User: The target is ferredoxin-2 from Equisetum arvense: AYKVTLKTPDGDITFDVEPGERLIDIGSEKADLPLSCQAGACSTCLGKIVSGTVDQSEGSFLDDEQIEQGYVLTCIAIPESDVVIETHKEDEL

The starting binder is a nanobody: EVQLVESGGGLVQPGGSLTLSCAASGSTFRNYNMAWYRQAPGKKRELVAGIYSDGGPVYMDSVKGRFTISRDNAKNSVYLQMNSLRAEDTAVYYCAALRVSRKSTEYWGQGTLVTVSS

Computed backbone of the complex, before any changes:
């Protein structure tokens, strides 16, 4: 299992995610996270990766430059390591 | 590929201060998010602080207010200023570089030991 930490405006939450699982499926049970399309086609779930790696290949909203800046669509992100992600980042785009 | 070399570790008394440095070589440093991790004996490696390519810092709660992360893109370096050190800060500290992409990669330094002991 990978340890996921989401740094939210209301505090940090930490939980385990099994390889291949979307972090949002567990994270949304632990905190009130912004969600809309849940398919990587909008920016509602936008976060920014502090550390660790994710697979976000299912998403289409972010361009390559935004991804290289650290942005991630949490609704489709699958951790590939322990990760720390800041949430609630939609307003930065 | 990026190569990372940490320095600045040592023995320090509780309440003391220490500055860690990480020098990067290889690929363009300015494009990477940088981070400091630490690993205490018998424990899993944990994030301490990160700094985005644009300079924005992020701190884990255990170090917030005591540690400061910074970067100098002209020197291809990232720094960790550690103040008010405690015995629980004793660990090997690792510098990491993250290139975020659809196929993200991380690069790791060799580590530098920090011992906080009276």
């Amino acid at each position: 299992a990978y340890k996921v930490t989401l740094k939210t405006p209301d505090g940090d939450i930490t939980f385990d995610v099994e390889p291949g699982e979307r972090l949002i499926d567990i994270g949304s049970e632990k905190a009130d996270l912004p969600l809309s399309c849940q398919a990587g086609a909008c920016s509602t779930c936008l976060g920014k990766i502090v550390s660790g790696t994710v697979d976000q290949s299912e998403g289409s909203f972010l361009d390559d430059e935004q991804i290289e800046q650290g942005y991630v669509l949490t609704c489709i992100a699958i951790p590939e390591s322990d990760v720390v992600i800041e949430t609630h980042k939609e307003d930065e785009l | 590929e990026v190569q990372l070399v940490e320095s600045g570790g040592g023995l320090v008394q509780p309440g003391g201060s220490l500055t860690l440095s990480c020098a990067a070589s290889g690929s363009t440093f300015r494009n990477y998010n940088m981070a400091w991790y630490r690993q205490a004996p018998g424990k899993k490696r944990e994030l301490v602080a990160g700094i985005y390519s644009d300079g924005g810092p992020v701190y884990m709660d255990s170090v917030k207010g005591r540690f400061t992360i910074s970067r100098d893109n002209a020197k291809n370096s990232v720094y960790l200023q550690m103040n008010s050190l405690r015995a629980e800060d004793t660990a090997v500290y690792y510098c990491a570089a993250l290139r975020v992409s659809r196929k993200s990669t991380e690069y790791w330094g060799q580590g530098t030991l920090v011992t906080v002991s009276s």

Where does it sit?

Expert: Every structure and outcome here is a prediction, with no measurement behind it. Numbering runs sequentially along each chain, without an antibody scheme.

The binder's CDR2 and framework cover a strand surface formed by target K7, K48, V50, S51, V84 and E86. CDR3 reaches the target loop at G52 and T53 and the helix carrying D64, I67 and E68. Each step is compared with the incumbent, the best design so far.

User: Evaluate R102V with T105L: better binder, worse binder, or equivalent?

Expert: Equivalent in the prediction, so neither is kept. In CDR3, R102 gives up a salt bridge to target D64, a backbone hydrogen bond to L62 and contact with I67, while binder L105 finds no stable partner. New hydrogen bonds elsewhere, to the backbone of target E68 and Q69, may compensate.

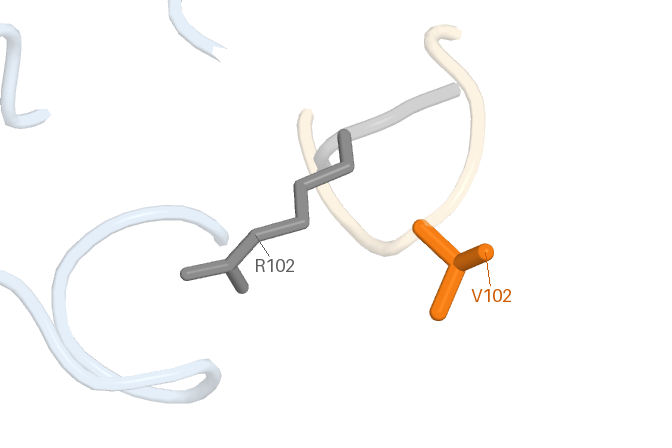
R102V is shown with the old side chain gray and the new one orange; target residues, otherwise blue, are too distant to appear. Throughout, dashed lines are the polar contacts of just the one model drawn; the text counts only contacts that most of the models share.

User: What is the expected effect of N31R with L98N?

Expert: Essentially none is expected, and both are dropped. R31 in CDR1 forms a salt bridge with target E68, and N98 in CDR3 hydrogen-bonds to target S51 and G52. However, binder L47 and E106 lose their contacts with S51 and G52, possibly cancelling the gain.

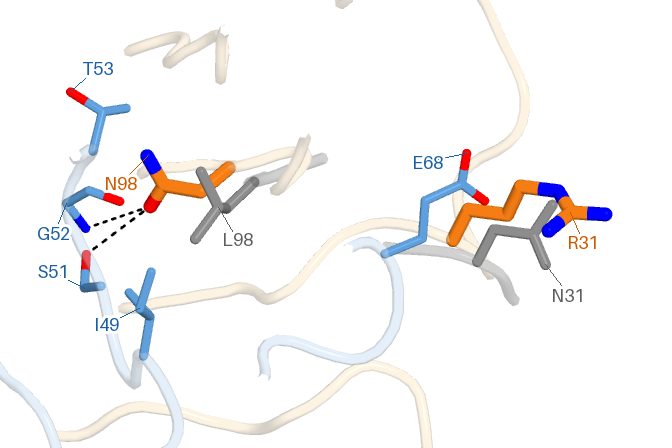
N31R and L98N are shown with target I49, S51, G52, T53 and E68.

User: What does T105N do to binding?

Expert: Predicted binding holds steady, and the incumbent stays. This CDR3 threonine only grazes target T53, and asparagine makes no lasting contact. Binder R102 again loses its salt bridge to target D64, suggesting that pairing is replaceable.

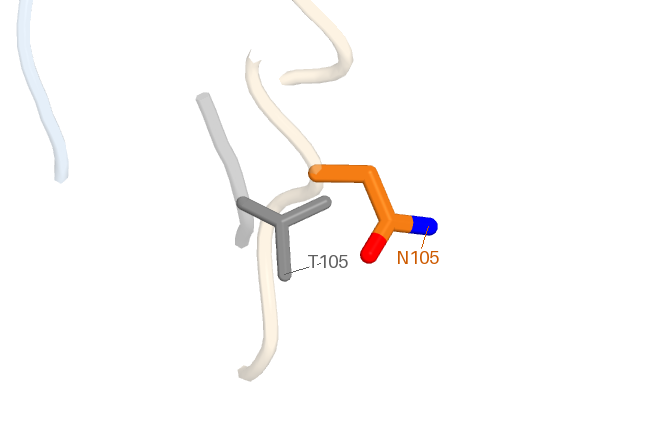
T105N is shown with no target residue in range.

User: Predict the outcome of T28D on complex formation.

Expert: It is predicted to leave complex formation unaffected and is not kept. Neither side chain at this CDR1 position engages the target, and contacts gained in CDR3 bring no evident benefit.

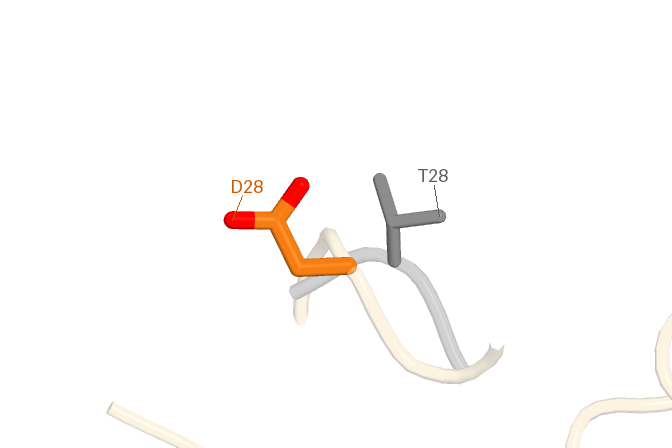
T28D is shown without any nearby target residue.

User: How does Y52K compare with the incumbent in affinity?

Expert: It falls far short in predicted affinity and is rejected. Y52 in CDR2 lies against target K48, V50 and E86, hydrogen-bonding to E86 and the K48 backbone. With lysine, no reliable binding arrangement emerges. Losing the ring while placing a positive charge near K48 is a plausible cause.

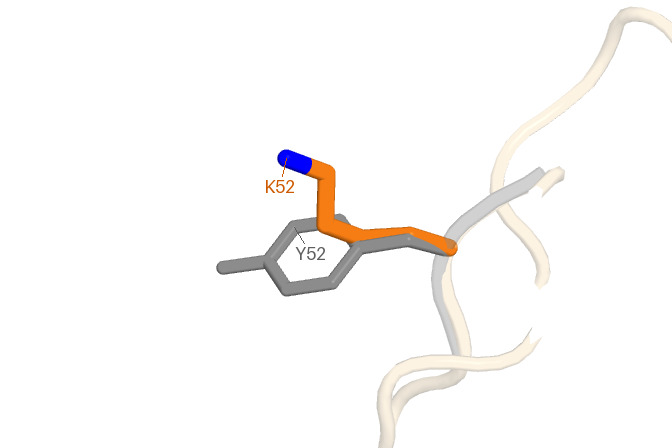
Y52K is shown with the old binder overlaid on the new pose and no target residue in range.

User: Is E106M a better binder, worse, or equivalent?

Expert: A better binder by prediction, and it becomes the incumbent. The CDR3 glutamate hydrogen-bonds to the backbone of target G52, whereas methionine rests against both G52 and T53. Binder R102 also gains contact with target S57. A long, uncharged side chain probably covers this loop better and avoids bringing more negative charge to an acidic target.

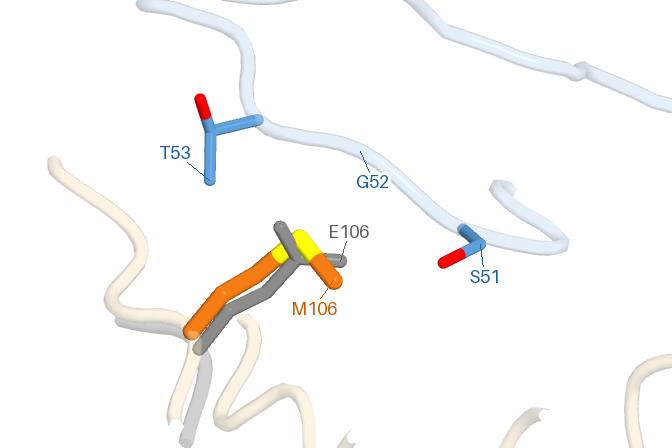
E106M is shown beside target S51, G52 and T53.

User: What effect is expected from K103R?

Expert: No real change is expected, so lysine stays. In CDR3 it only brushes target D55, while arginine forms salt bridges with D55 and E80. These added contacts do not explain the flat result.

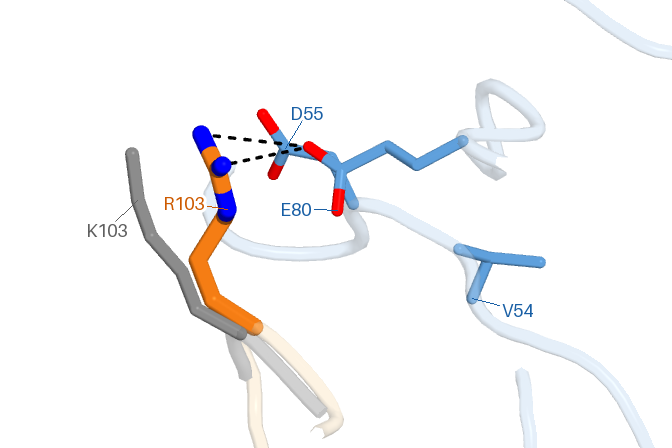
K103R is shown with target V54, D55 and E80.

User: What does M106T do to binding?

Expert: It weakens predicted binding, so M106 remains. Threonine loses the packing against target G52 and T53, probably because it is too short, and several contacts shift elsewhere.

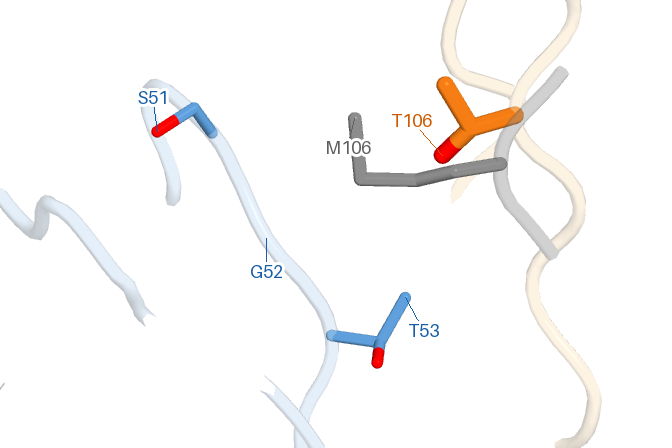
M106T is shown near target S51, G52 and T53.

User: Predict how V58Y with S101R affects complex formation.

Expert: It is predicted to be strongly disfavoured, and both are discarded. V58 in CDR2 fits against target K7, V50 and E86. Tyrosine trades E86 for V84, while binder Y59 loses its backbone hydrogen bond to target K7 and binder M60 leaves target V84. Position 101 in CDR3 stays peripheral. Crowding at 58 seems likely, but this pair cannot separate the mutations.

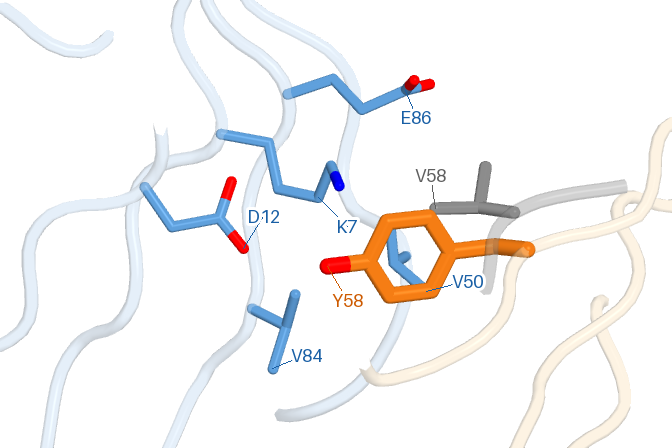
V58Y is shown among target K7, D12, V50, V84 and E86.

User: How does S101R with M106E compare with the incumbent?

Expert: Its predicted affinity falls short, so neither is adopted. Glutamate only skims target G52 and T53, where methionine packs, and binder R101 makes little contact. Binder R102 also loses target Q56 and S57. This fits the preference for methionine at 106, although R101 could contribute.

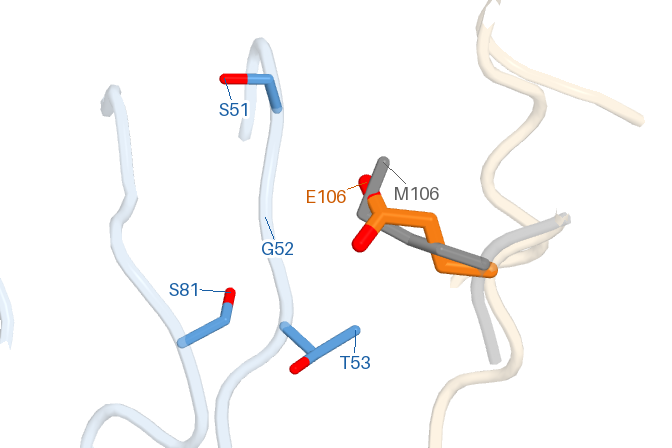
M106E is shown with target S51, G52, T53 and S81.

User: Evaluate S53I: better, worse, or equivalent?

Expert: Slightly better in the prediction, and it joins M106 in the incumbent. The CDR2 serine has no stable partner, while isoleucine just reaches target E68 and Q69. It may cover a little more surface, but such faint contact explains little.

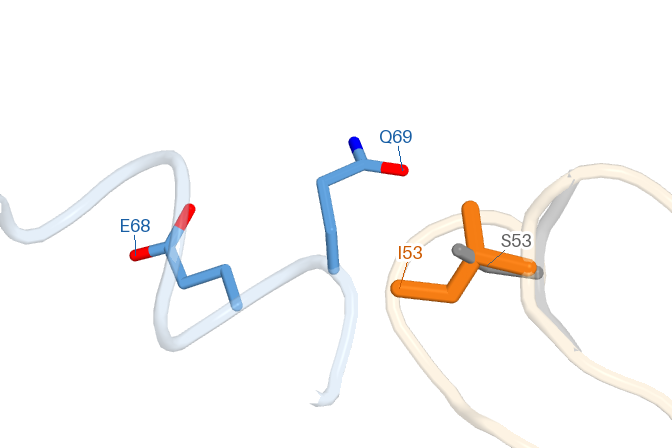
S53I is shown near target E68 and Q69.

User: What is the expected effect of L98N alone?

Expert: Binding is expected to stay about the same, so leucine remains. Packing against target S51 gives way to a hydrogen bond with the G52 backbone, and binder M106 loses target T53. The exchange appears even.

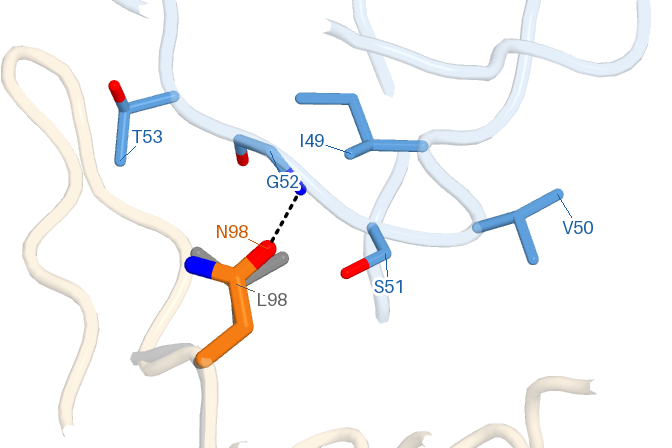
L98N is shown along target I49 through T53.

User: What does Y52D do to binding?

Expert: It slightly weakens predicted binding and is not kept. Aspartate replaces the ring's packing and its hydrogen bond to target E86 with a salt bridge to K48, while binder D54 loses its own bridge to that lysine. Complementing K48 may be why aspartate costs much less than lysine here.

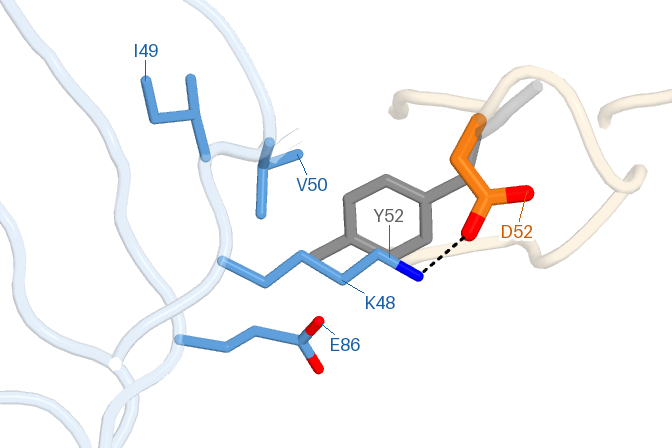
Y52D is shown with target K48, I49, V50 and E86.

User: Predict the outcome of K103R on the current incumbent.

Expert: Complex formation is predicted to be unaffected, and the incumbent stands. This time lysine has the salt bridge to target D55 and arginine has no lasting contact, so that bridge seems to matter little.

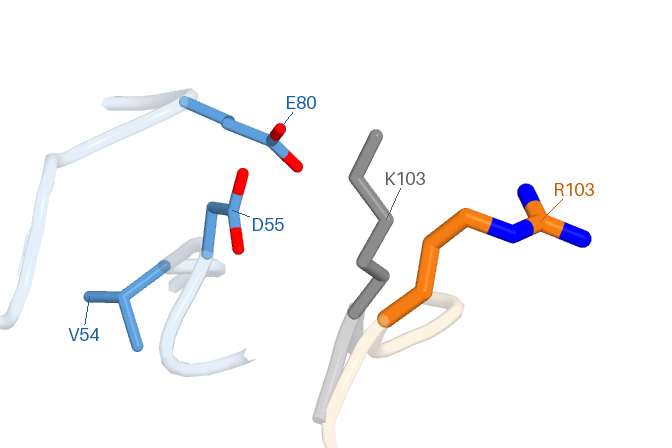
K103R is shown beside target V54, D55 and E80.

User: How does N33L with K103R compare in affinity?

Expert: It slightly outperforms the incumbent in the prediction, and both mutations carry forward. In CDR1, a hydrogen bond to the backbone of target I49 gives way to light leucine contacts with I49, V50 and E68 through G70. Binder Y52 gains packing with target I49 and a hydrogen bond to the K48 backbone, though binder D54 and M106 lose contacts. R103 has no stable partner and is neutral alone, so L33 probably supplies the gain, perhaps by settling Y52.

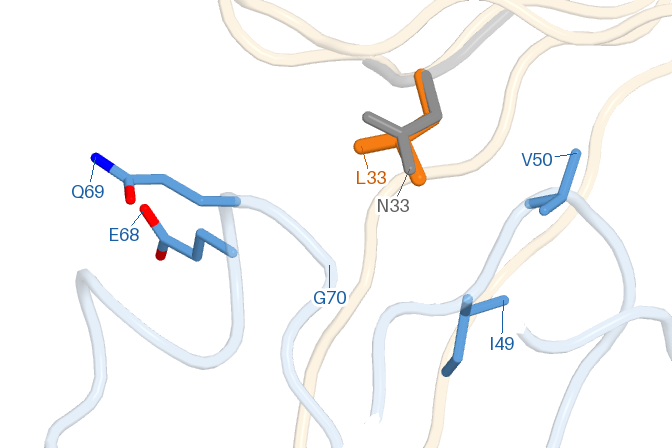
N33L is shown with target I49, V50, E68, Q69 and G70.

User: Is L33N with V58Y better, worse, or equivalent?

Expert: A far worse binder by prediction, so both are rejected. N33 makes only faint contact. Y58 keeps valine's partners and hydrogen-bonds to target K7, but binder Y59 again loses its backbone bond to that lysine, and binder Y52 loosens. New salt bridges do not rescue it. Since reversing L33 probably undoes only a slight gain, tyrosine's bulk is the main suspect.

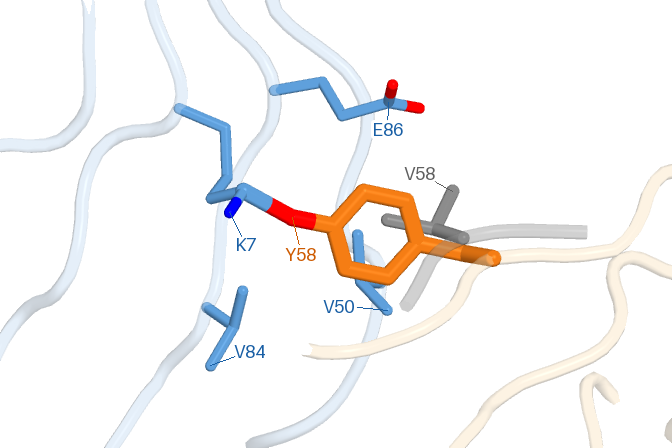
V58Y is shown against target K7, V50, V84 and E86.

User: What is the expected effect of S101R alone?

Expert: No appreciable effect is expected, and serine stays. Both side chains merely graze target I67, with arginine also brushing Q56. Although the background differs, this points to V58Y and M106E as the costly members of the earlier pairs.

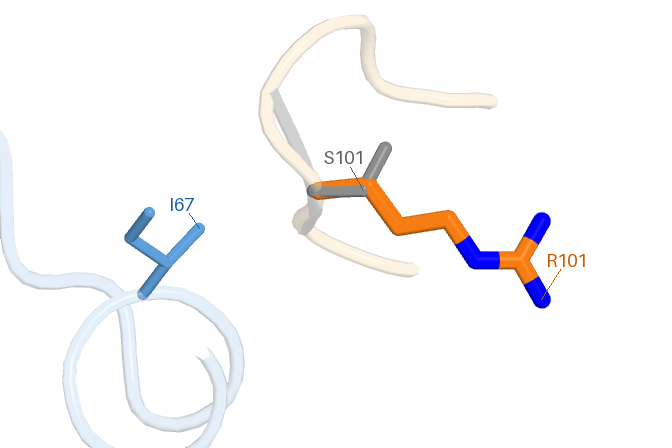
S101R is shown beside target I67.

User: Which design is best overall?

Expert: The one carrying N33L, S53I, K103R and E106M. It is predicted to bind far better than the start, with moderate confidence in its interface.

Its sequence is: EVQLVESGGGLVQPGGSLTLSCAASGSTFRNYLMAWYRQAPGKKRELVAGIYIDGGPVYMDSVKGRFTISRDNAKNSVYLQMNSLRAEDTAVYYCAALRVSRRSTMYWGQGTLVTVSS

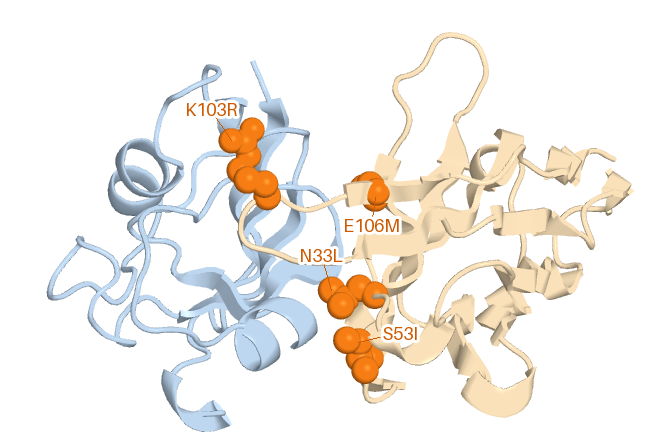
The whole complex shows the target pale blue, the binder pale orange and the mutated side chains as orange spheres.

User: What does this target want from a binder?

Expert: The predictions favour a close fit over the target strands: tyrosine at binder position 52 against K48, V50 and E86, and compact valine at 58, with the neighbouring Y59 backbone bonded to target K7. Framework Y37, L47 and M60 cover target S51 and V84, though no step varies them.

The clearest gain comes from long, nonpolar methionine at binder 106 near target G52 and T53, even though its packing does not persist in the final model. Hydrophobic residues at binder 33 and 53 appear to add a little.

The predictions argue against lysine at binder 52 and, more mildly, aspartate. They also disfavour threonine or glutamate at 106 and probably a bulky ring at 58. Extra salt bridges around the rim bring no predicted benefit, so a new contact alone is weak evidence of a better design.